Working through a minibinder for a helical, part-greasy, part-charged site on a phage-related protein

The difficulty with this site is that it asks for two kinds of chemistry at once. Most of it is helical surface lined with alanine, leucine and valine, which rewards close-fitting hydrophobic side chains. Arginine, lysine and polar groups sit among them, and these are costly to bury without a partner. The target is a phage-related protein from Gammaproteobacteria, and the sequence shown may be only one domain of it. The binder is a 92-residue minibinder with three helices.

Structures and binding outcomes alike were computed by a model that judges the interface; nothing here was measured.

Target sequence: MSKNPIVAVIVDNDQVKDIIIEGWPENVAIPRFTIANVDTSHVPTDDLFQLRVGDSVFEASGYELDPKLYQPGLNVVSPAAVIEALHDLGIEAVVAQARIIARNYAIELNDLSAARIAVKASAIQLCITLDEPDLTAAVNQLAQQSS
Starting binder sequence: MEEIIQDLKEFVEGLKEYVKKLEPDEEEIRRLVENFIEFLEEKIRILEENMDDSEIRRATLRQILQGYQNVIAEVRIAQRRLRRRRRRRRHQ

Computed backbone of the complex, before any changes:
Amino acid sequence: MSKNPIVAVIVDNDQVKDIIIEGWPENVAIPRFTIANVDTSHVPTDDLFQLRVGDSVFEASGYELDPKLYQPGLNVVSPAAVIEALHDLGIEAVVAQARIIARNYAIELNDLSAARIAVKASAIQLCITLDEPDLTAAVNQLAQQSS
Amino acid sequence: MEEIIQDLKEFVEGLKEYVKKLEPDEEEIRRLVENFIEFLEEKIRILEENMDDSEIRRATLRQILQGYQNVIAEVRIAQRRLRRRRRRRRHQ
């Protein structure tokens, strides 16, 4: 089963500066990439064109970009690294929320009821970090069944 | 206390099943989770043997909560390393 290509679009100062492709199939022509910017504030009239979408027509400016093919060792952004960073950000946010929950319930370890809740919250935090839905569902079911 | 021990035992069994699903290139994560399983099993044993000692119970529960935080941090680092290795392998 072939992997899907990944495309990174690099934006700087509200302009697309690079398009970088990783994992494009060898025998498939690379498509052309065009940029249409519908924010035409401060764009000279000679640089505007009209686009039709259904029955509507609007003005835009734009250009065509040649994409770069990512290879290890090139001095360009890795599309896969962007995906990894976004994934890590999402994991960090969920783990931080679970830590807040665990702390709120574990403030008083002298109370065995609170201690039990803190242990369950910590287990959920680990399940989320491991990104294992079957394990997370099992822990949540046990939390609902606790007496 | 028995309820906490039962919750921990059930979670340990869930972690053992999780380890069986790991891919061969996830060895660092496997070692971290297996070490954590052993850690939890030892803490469960301490709790079972010292149910009447509130100071040992409290200290052990604190160690368990700290253990969770430690393994979570280590797993996140191992996951980043794994994704980098998988990315490099795809480009060779």

In the starting model, helices 1 and 3 of the binder made nearly all the contacts. Binder Phe11, Leu65, Tyr68 and Ile72 covered hydrophobic target residues such as Val119, Ala123 and Leu126. Binder Asp7 paired with target Arg116, and a row of arginines late in helix 3 faced target acids. Each variant below was built on the best design so far, and its edits were kept only if it was predicted to bind better.

1. When glutamine 69 to valine and glutamine 79 to isoleucine were introduced together into the starting design, binding to the target was predicted to weaken. Both residues are on helix 3. Gln69 had packed against target Arg99, while the side chain of Gln79 hydrogen-bonded to the backbone of target Thr129. The variant's pose was too uncertain to read new contacts from. Isoleucine cannot make that side-chain hydrogen bond, which may be part of the loss. Neither edit was kept.

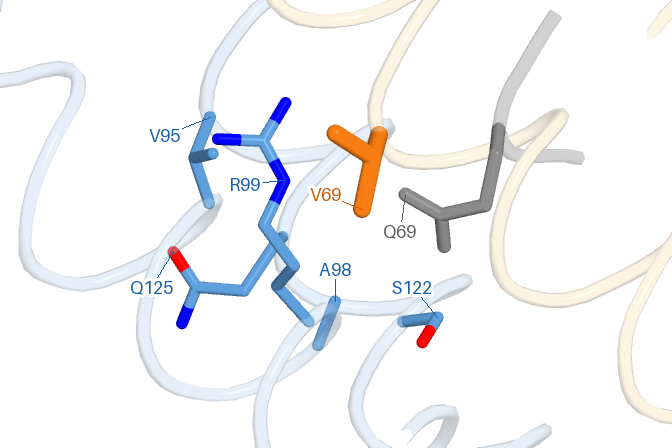
Glutamine 69 to valine, with the old side chain in gray, the new one in orange and target residues including Arg99, Val95 and Gln125 in blue. Throughout, dashed lines are the polar contacts of just the one model drawn; some don't hold up in repeat predictions, and the text doesn't count them.

2. Following aspartate 7 to phenylalanine, glutamate 38 to arginine, arginine 58 to asparagine and tyrosine 68 to phenylalanine, this binder was predicted to bind the target more tightly. On helix 1, Asp7 gave up its salt bridge with target Arg116, and Phe7 instead packed on Val119, Lys120, Ala123, Leu142 and Ala143. On helix 3, residue 58 kept its hydrogen bond to Asn110 and added contacts with Ile107, while residue 68 kept the same three neighbors without its hydroxyl. Residue 38, on helix 2, touched nothing steadily. The larger hydrophobic contact at position 7 probably helped, though the four edits were not separated. All four were carried forward.

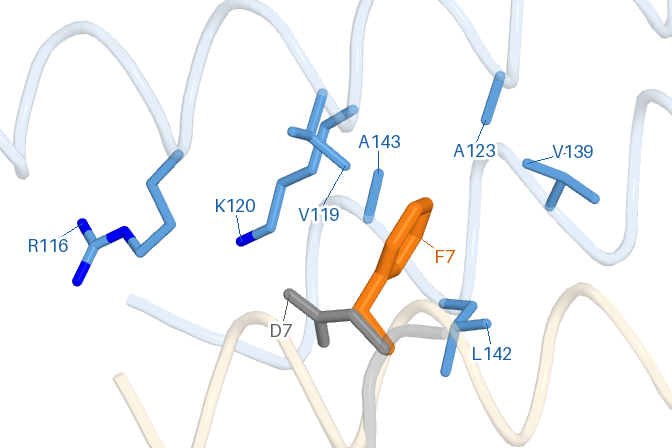
Aspartate 7 to phenylalanine, near target residues Arg116, Val119, Lys120, Ala123, Leu142 and Ala143.

3. The variant with methionine 1 to phenylalanine, phenylalanine 11 to tyrosine, tyrosine 18 to valine and phenylalanine 68 to leucine showed much reduced predicted binding to the target. Phe11, on helix 1, had been packed among target Ala123, Leu126, Cys127 and Val139. Tyr18, further along that helix, had covered Leu130, Glu132 and Leu135, and Met1 had made only slight contact with Leu112. No reliable pose came back. Three of the edits altered aromatic residues in contact with the target, so lost aromatic packing is a reasonable suspicion, but the blame cannot be divided. The best design so far stood.

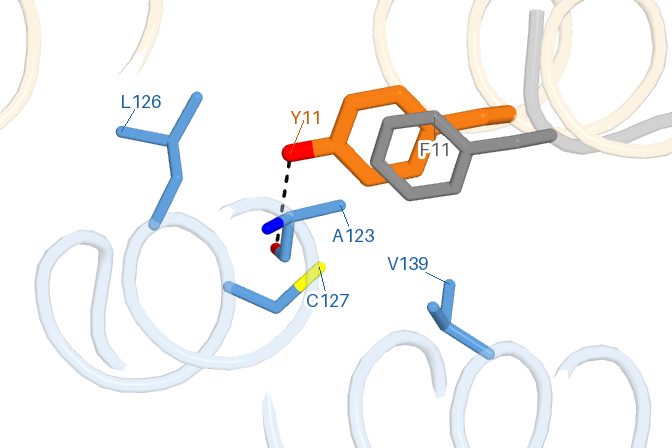
Phenylalanine 11 to tyrosine, near target residues Ala123, Leu126, Cys127 and Val139.

4. When phenylalanine 11 to tyrosine, leucine 61 to lysine, isoleucine 72 to methionine and valine 75 to alanine were introduced into the best design so far, binding to the target was predicted to weaken greatly. The last three positions are on helix 3. Leu61 had touched target Ile107, Ile72 had packed on Gln125, Leu126 and Thr129, and Val75 on Thr129 and Leu130. The model again gave no dependable pose. Putting a charge at 61 and trimming 75 would both be expected to cost hydrophobic contact, but which edit mattered most is unknown. None was retained.

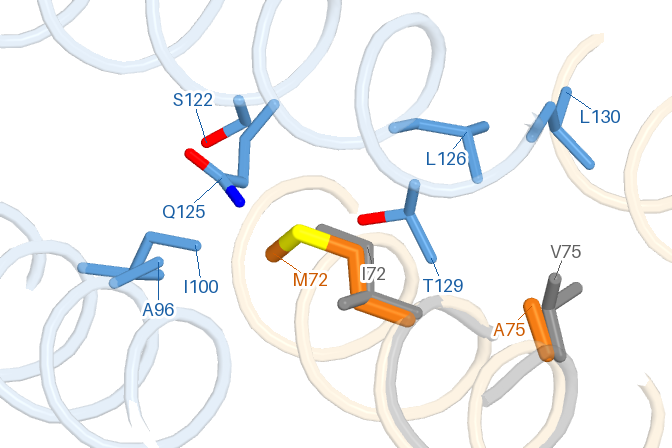
Isoleucine 72 to methionine and valine 75 to alanine, laid onto the earlier design's pose, near target residues Gln125, Leu126, Thr129 and Leu130.

5. Following phenylalanine 7 to glutamine and aspartate 53 to asparagine, this binder was predicted to bind the target far less tightly. Asp53 lies in a loop and had no steady contact with the target, whereas Phe7 was packed on five target residues. Suspicion therefore falls on glutamine, a polar side chain in a mostly hydrophobic spot, although the pair was tested together and the new pose could not be trusted. The edits were dropped.

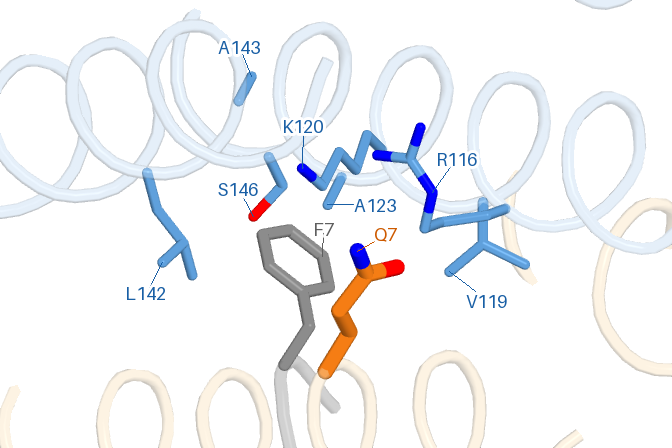
Phenylalanine 7 to glutamine, near target residues Val119, Lys120, Ala123, Leu142 and Ala143.

6. The variant with arginine 57 to isoleucine, glutamine 69 to leucine and valine 75 to tyrosine showed much reduced predicted binding to the target. All three residues are on helix 3. Arg57 had hydrogen-bonded to target Asn110 and packed on Leu112, Gln69 had only grazed Gln97 and Ile100, and Val75 had packed on Thr129 and Leu130. With no confident model of the variant, the new contacts are unknown. Isoleucine could not replace the hydrogen bond at 57, and tyrosine is much bulkier than valine at 75; either could have contributed. The best design so far was unchanged.

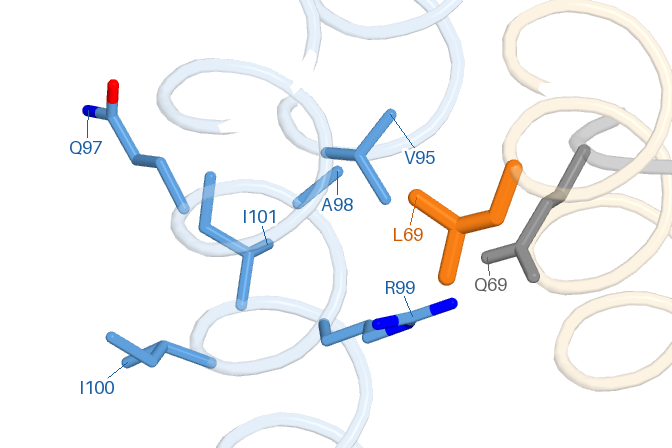
Glutamine 69 to leucine, near target residues Val95, Gln97, Arg99 and Ile100.

7. When glutamate 10 to methionine, arginine 57 to glycine and arginine 80 to alanine were introduced into the best design so far, binding to the target was predicted to weaken. On helix 1, residue 10 packed on target Leu142 both before and after. Residue 80, on helix 3, had no steady contact in either model. At 57, glycine lost the hydrogen bond to Asn110 and nearly all contact with Leu112. That missing side chain is the clearest change, though not an isolated one. These edits were left behind.

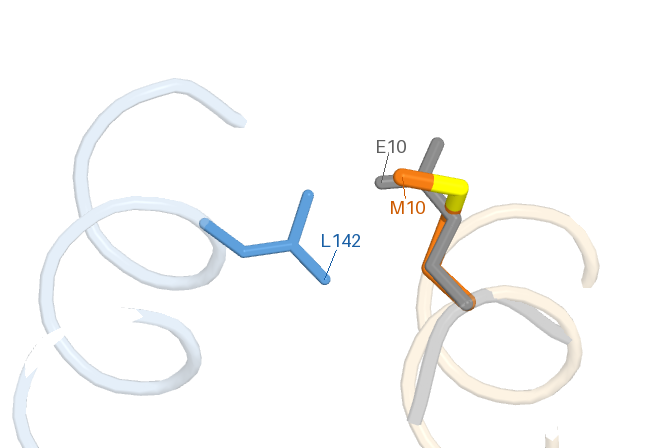
Glutamate 10 to methionine, with the old binder laid onto the new pose, near target Leu142.

8. Following glutamate 2 to lysine and glutamate 55 to threonine, this binder was predicted to bind the target about as tightly as the best design so far. Residue 2 is on helix 1 and residue 55 on helix 3, and neither touched the target steadily before or after. Little change is what one would expect from edits away from the contact surface. With nothing gained, they were not adopted.

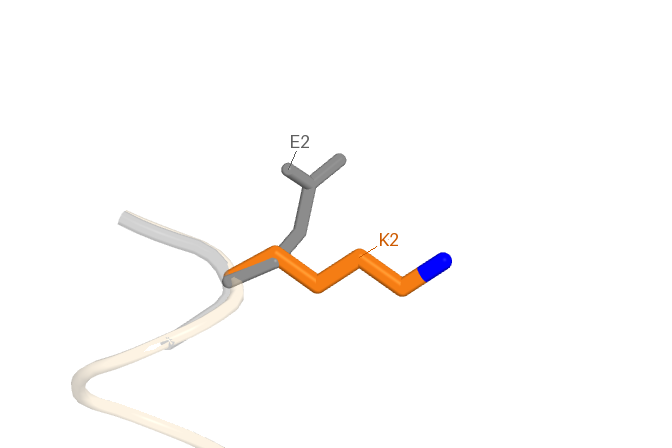
Glutamate 2 to lysine, with the old binder laid onto the new pose and no target residue close enough to be drawn.

9. The variant with glutamate 3 to isoleucine, leucine 65 to isoleucine and glutamine 79 to phenylalanine showed reduced predicted binding to the target. On helix 1, Glu3 lost its salt bridge with target Arg116, and isoleucine packed on Arg116 and Ser146 instead. On helix 3, residue 65 kept Ala118 but lost Val119, and residue 79 exchanged its hydrogen bond to the Thr129 backbone for packing on Leu130. Two polar interactions had given way to hydrophobic contact, which may not have repaid them. The edits went no further.

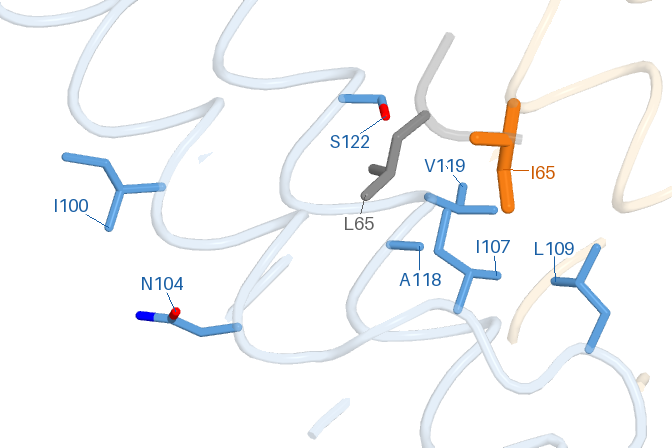
Leucine 65 to isoleucine, near target residues Ile107, Ala118, Val119 and Ser122.

10. When phenylalanine 7 to aspartate and arginine 62 to glutamine were introduced into the best design so far, binding to the target was predicted to weaken greatly. Asp7 recovered a salt bridge with target Arg116 but lost all of Phe7's packing. On helix 3, residue 62 exchanged a salt bridge with Glu108 for packing on Leu109. The new ion pair at 7 apparently did not make up for the lost hydrophobic contact, although the change at 62 clouds the comparison. Phe7 and Arg62 remained.

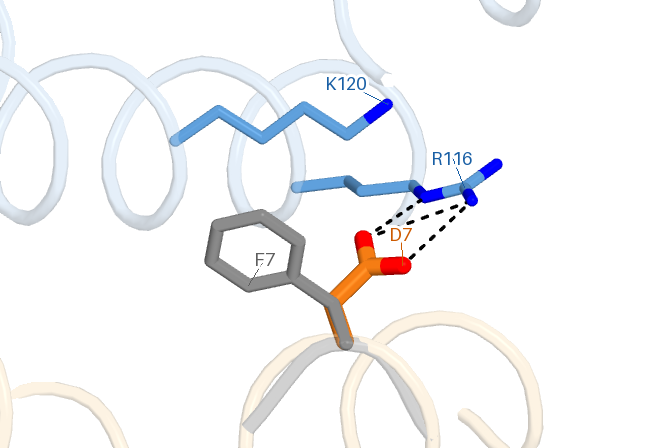
Phenylalanine 7 to aspartate, with the old binder laid onto the new pose, near target residues Arg116 and Lys120.

11. Following tyrosine 18 to methionine and phenylalanine 68 to threonine, this binder was predicted to bind the target less tightly. Met18 still packed on target Leu130, Glu132 and Leu135. Thr68, by contrast, held on to Ser122 alone, losing Ala123 and Leu126. The smaller, more polar side chain at 68 is the likelier weakness, but the edits were tested as a pair. Neither was taken up.

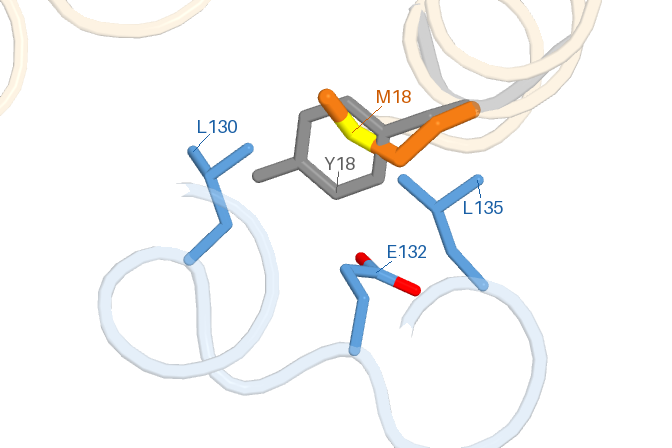
Tyrosine 18 to methionine, with the old binder laid onto the new pose, near target residues Leu130, Glu132 and Leu135.

12. The variant with serine 54 to alanine, arginine 57 to glutamate and arginine 90 to alanine showed improved predicted binding to the target. All three residues are on helix 3. Glu57 kept the packing on target Leu112 and formed a salt bridge with Arg116, in place of Arg57's hydrogen bond to Asn110. Ala54 only skimmed Leu112, and residue 90 had no steady contact either way. An acid facing a target arginine is a sensible charge match, and probably helped, even though Glu3 lost its own salt bridge with Arg116. All three edits joined the best design so far.

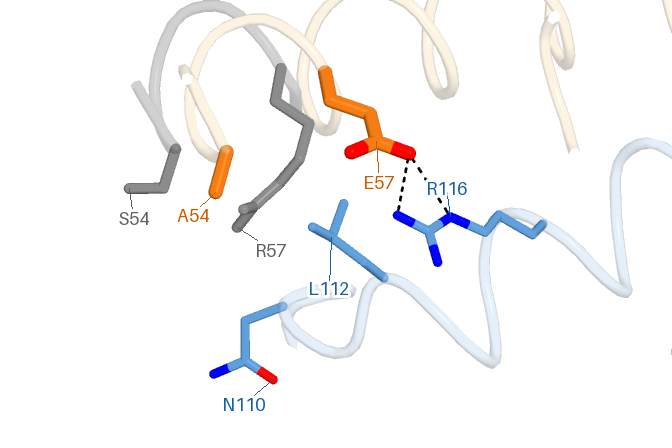
Arginine 57 to glutamate and serine 54 to alanine, near target residues Asn110, Leu112 and Arg116.

13. When glycine 14 to histidine and arginine 62 to glutamine were introduced into the best design so far, binding to the target was predicted to improve. On helix 1, Gly14 had hardly met target Leu135, while His14 packed on Val139. Residue 62 made only marginal contact before and after. Phe11 lost its contacts with Leu126 and Cys127, so the gain was not simply a matter of more packing. A side chain where there had been none may have helped, but the pair was not split. Both edits were kept.

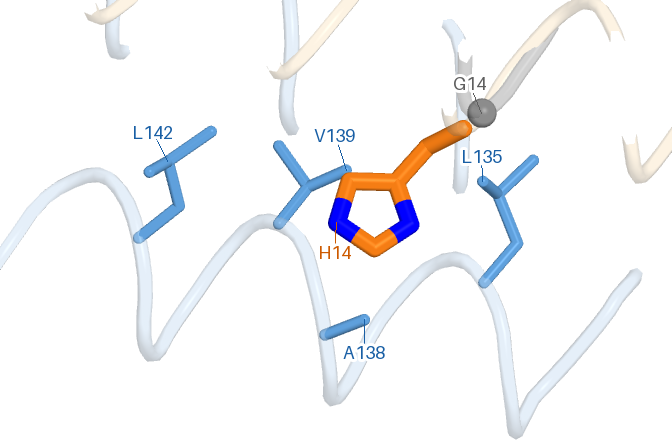
Glycine 14 to histidine, near target residues Leu135, Ala138, Val139 and Leu142.

14. Following glutamate 3 to aspartate, phenylalanine 36 to tyrosine, glutamate 55 to glutamine and glutamate 57 to isoleucine, this binder was predicted to bind the target less tightly. Glu3 had bridged to target Lys120 and also met Ser146 and Ser147; the shorter Asp3 paired with Arg116 alone. Ile57 lost the salt bridge with Arg116 and most of its contact with Leu112. Residue 36, on helix 2, stayed on Leu126, and residue 55 remained out of contact. Weaker charge pairing is a plausible cause, shared between 3 and 57. The previous best stood.

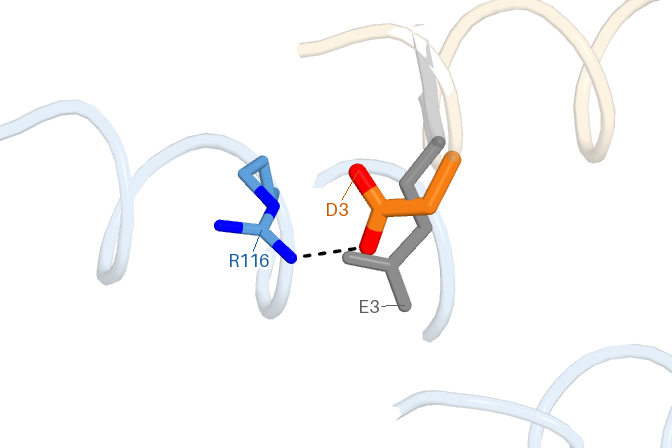
Glutamate 3 to aspartate, with the old binder laid onto the new pose, near target Arg116.

15. The variant with phenylalanine 7 to aspartate, arginine 38 to glutamate and valine 71 to isoleucine showed much reduced predicted binding to the target. Asp7 made a salt bridge with target Lys120 but gave up the packing on Ala123, Leu142 and Ala143. Residue 38 still touched nothing steadily, and residue 71, on helix 3, stayed on Leu126. Loss of hydrophobic contact at 7 is the likeliest reason, with the other two edits not excluded. All three were discarded.

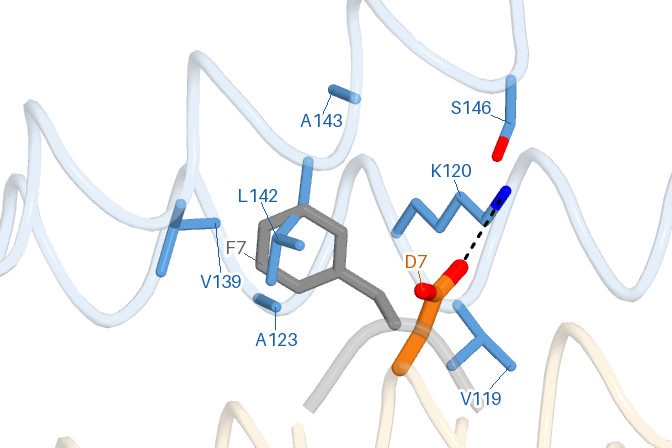
Phenylalanine 7 to aspartate, near target residues Lys120, Ala123, Leu142 and Ala143.

16. When isoleucine 4 to leucine, phenylalanine 7 to tyrosine, leucine 8 to methionine and glutamate 55 to asparagine were introduced into the best design so far, binding to the target was predicted to weaken greatly. Yet residues 4 and 7 kept the same target neighbors, Met8 packed more firmly on Val119, and residue 55 still made no steady contact. These contacts do not explain so large a drop. The edits were not kept.

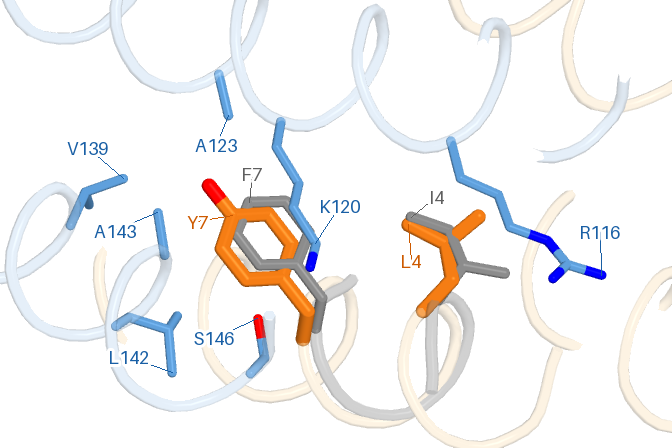
Phenylalanine 7 to tyrosine and isoleucine 4 to leucine, with the old binder laid onto the new pose, near target residues Arg116, Lys120, Ala123 and Leu142.

17. Following asparagine 58 to tyrosine, leucine 61 to tryptophan, leucine 65 to methionine and phenylalanine 68 to alanine, this binder was predicted to bind the target less tightly. On helix 3, Tyr58 gained contact with target Asn110, Trp61 kept its three neighbors, and Met65 added Ile107. Ala68, however, just brushed Ser122 and lost Ala123 and Leu126. Shrinking residue 68 probably opened a gap that the bulkier neighbors did not offset, though no edit was tested alone. None was adopted.

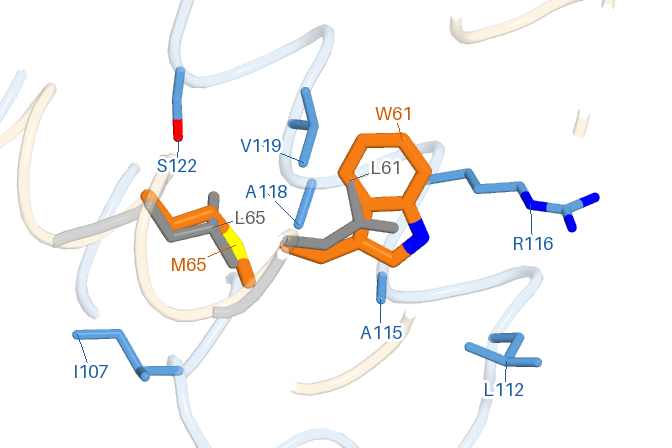
Leucine 65 to methionine and leucine 61 to tryptophan, with the old binder laid onto the new pose, near target residues Ile107, Ala115, Ala118 and Val119.

The best design overall was therefore the one from variant 13, which was predicted to bind far better than the starting design.

Final binder sequence: MEEIIQFLKEFVEHLKEYVKKLEPDEEEIRRLVENFIRFLEEKIRILEENMDDAEIENATLQQILQGFQNVIAEVRIAQRRLRRRRRRRAHQ

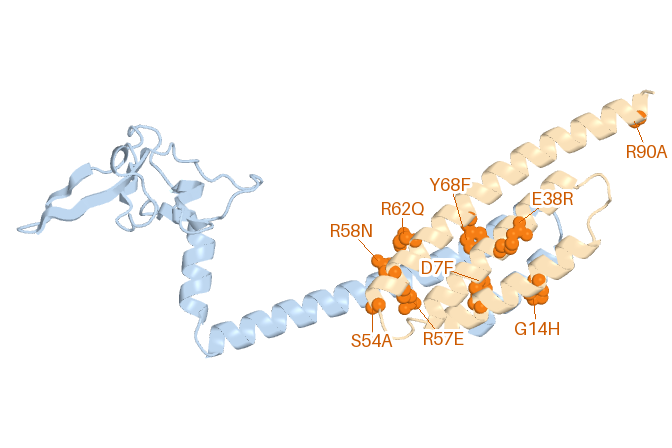
The whole final complex, with the target in pale blue, the binder in pale orange and the side chains that differ from the start as orange spheres.

What does this target want from a binder? The predictions favor a hydrophobic core with charges placed around it. Position 7 gave the most consistent signal: phenylalanine arrived with an improvement, and every variant replacing it with glutamine, aspartate or tyrosine was predicted to be far worse, though always alongside other edits. At 68, phenylalanine is also favored over leucine, threonine and alanine, with the same caution. Phe11 is best left alone, since both variants carrying tyrosine there fell sharply. Leu61, Leu65, Ile72 and Val75 complete the hydrophobic face on helix 3, and no substitution tried at them came with a gain.

Around that core, the predictions favor an acid at 57, where glutamate can pair with target Arg116, and glutamate at 3, which can reach Lys120. Gln79 is worth keeping for its hydrogen bond to the Thr129 backbone, as both hydrophobic replacements came with losses. Histidine at 14 looks useful but was never isolated. The things to avoid are polar or charged side chains at 7, small ones at 68, and the loss of charge partners for the target's Arg116 and Lys120. Positions out of contact, such as 2 and 55, offer little to gain.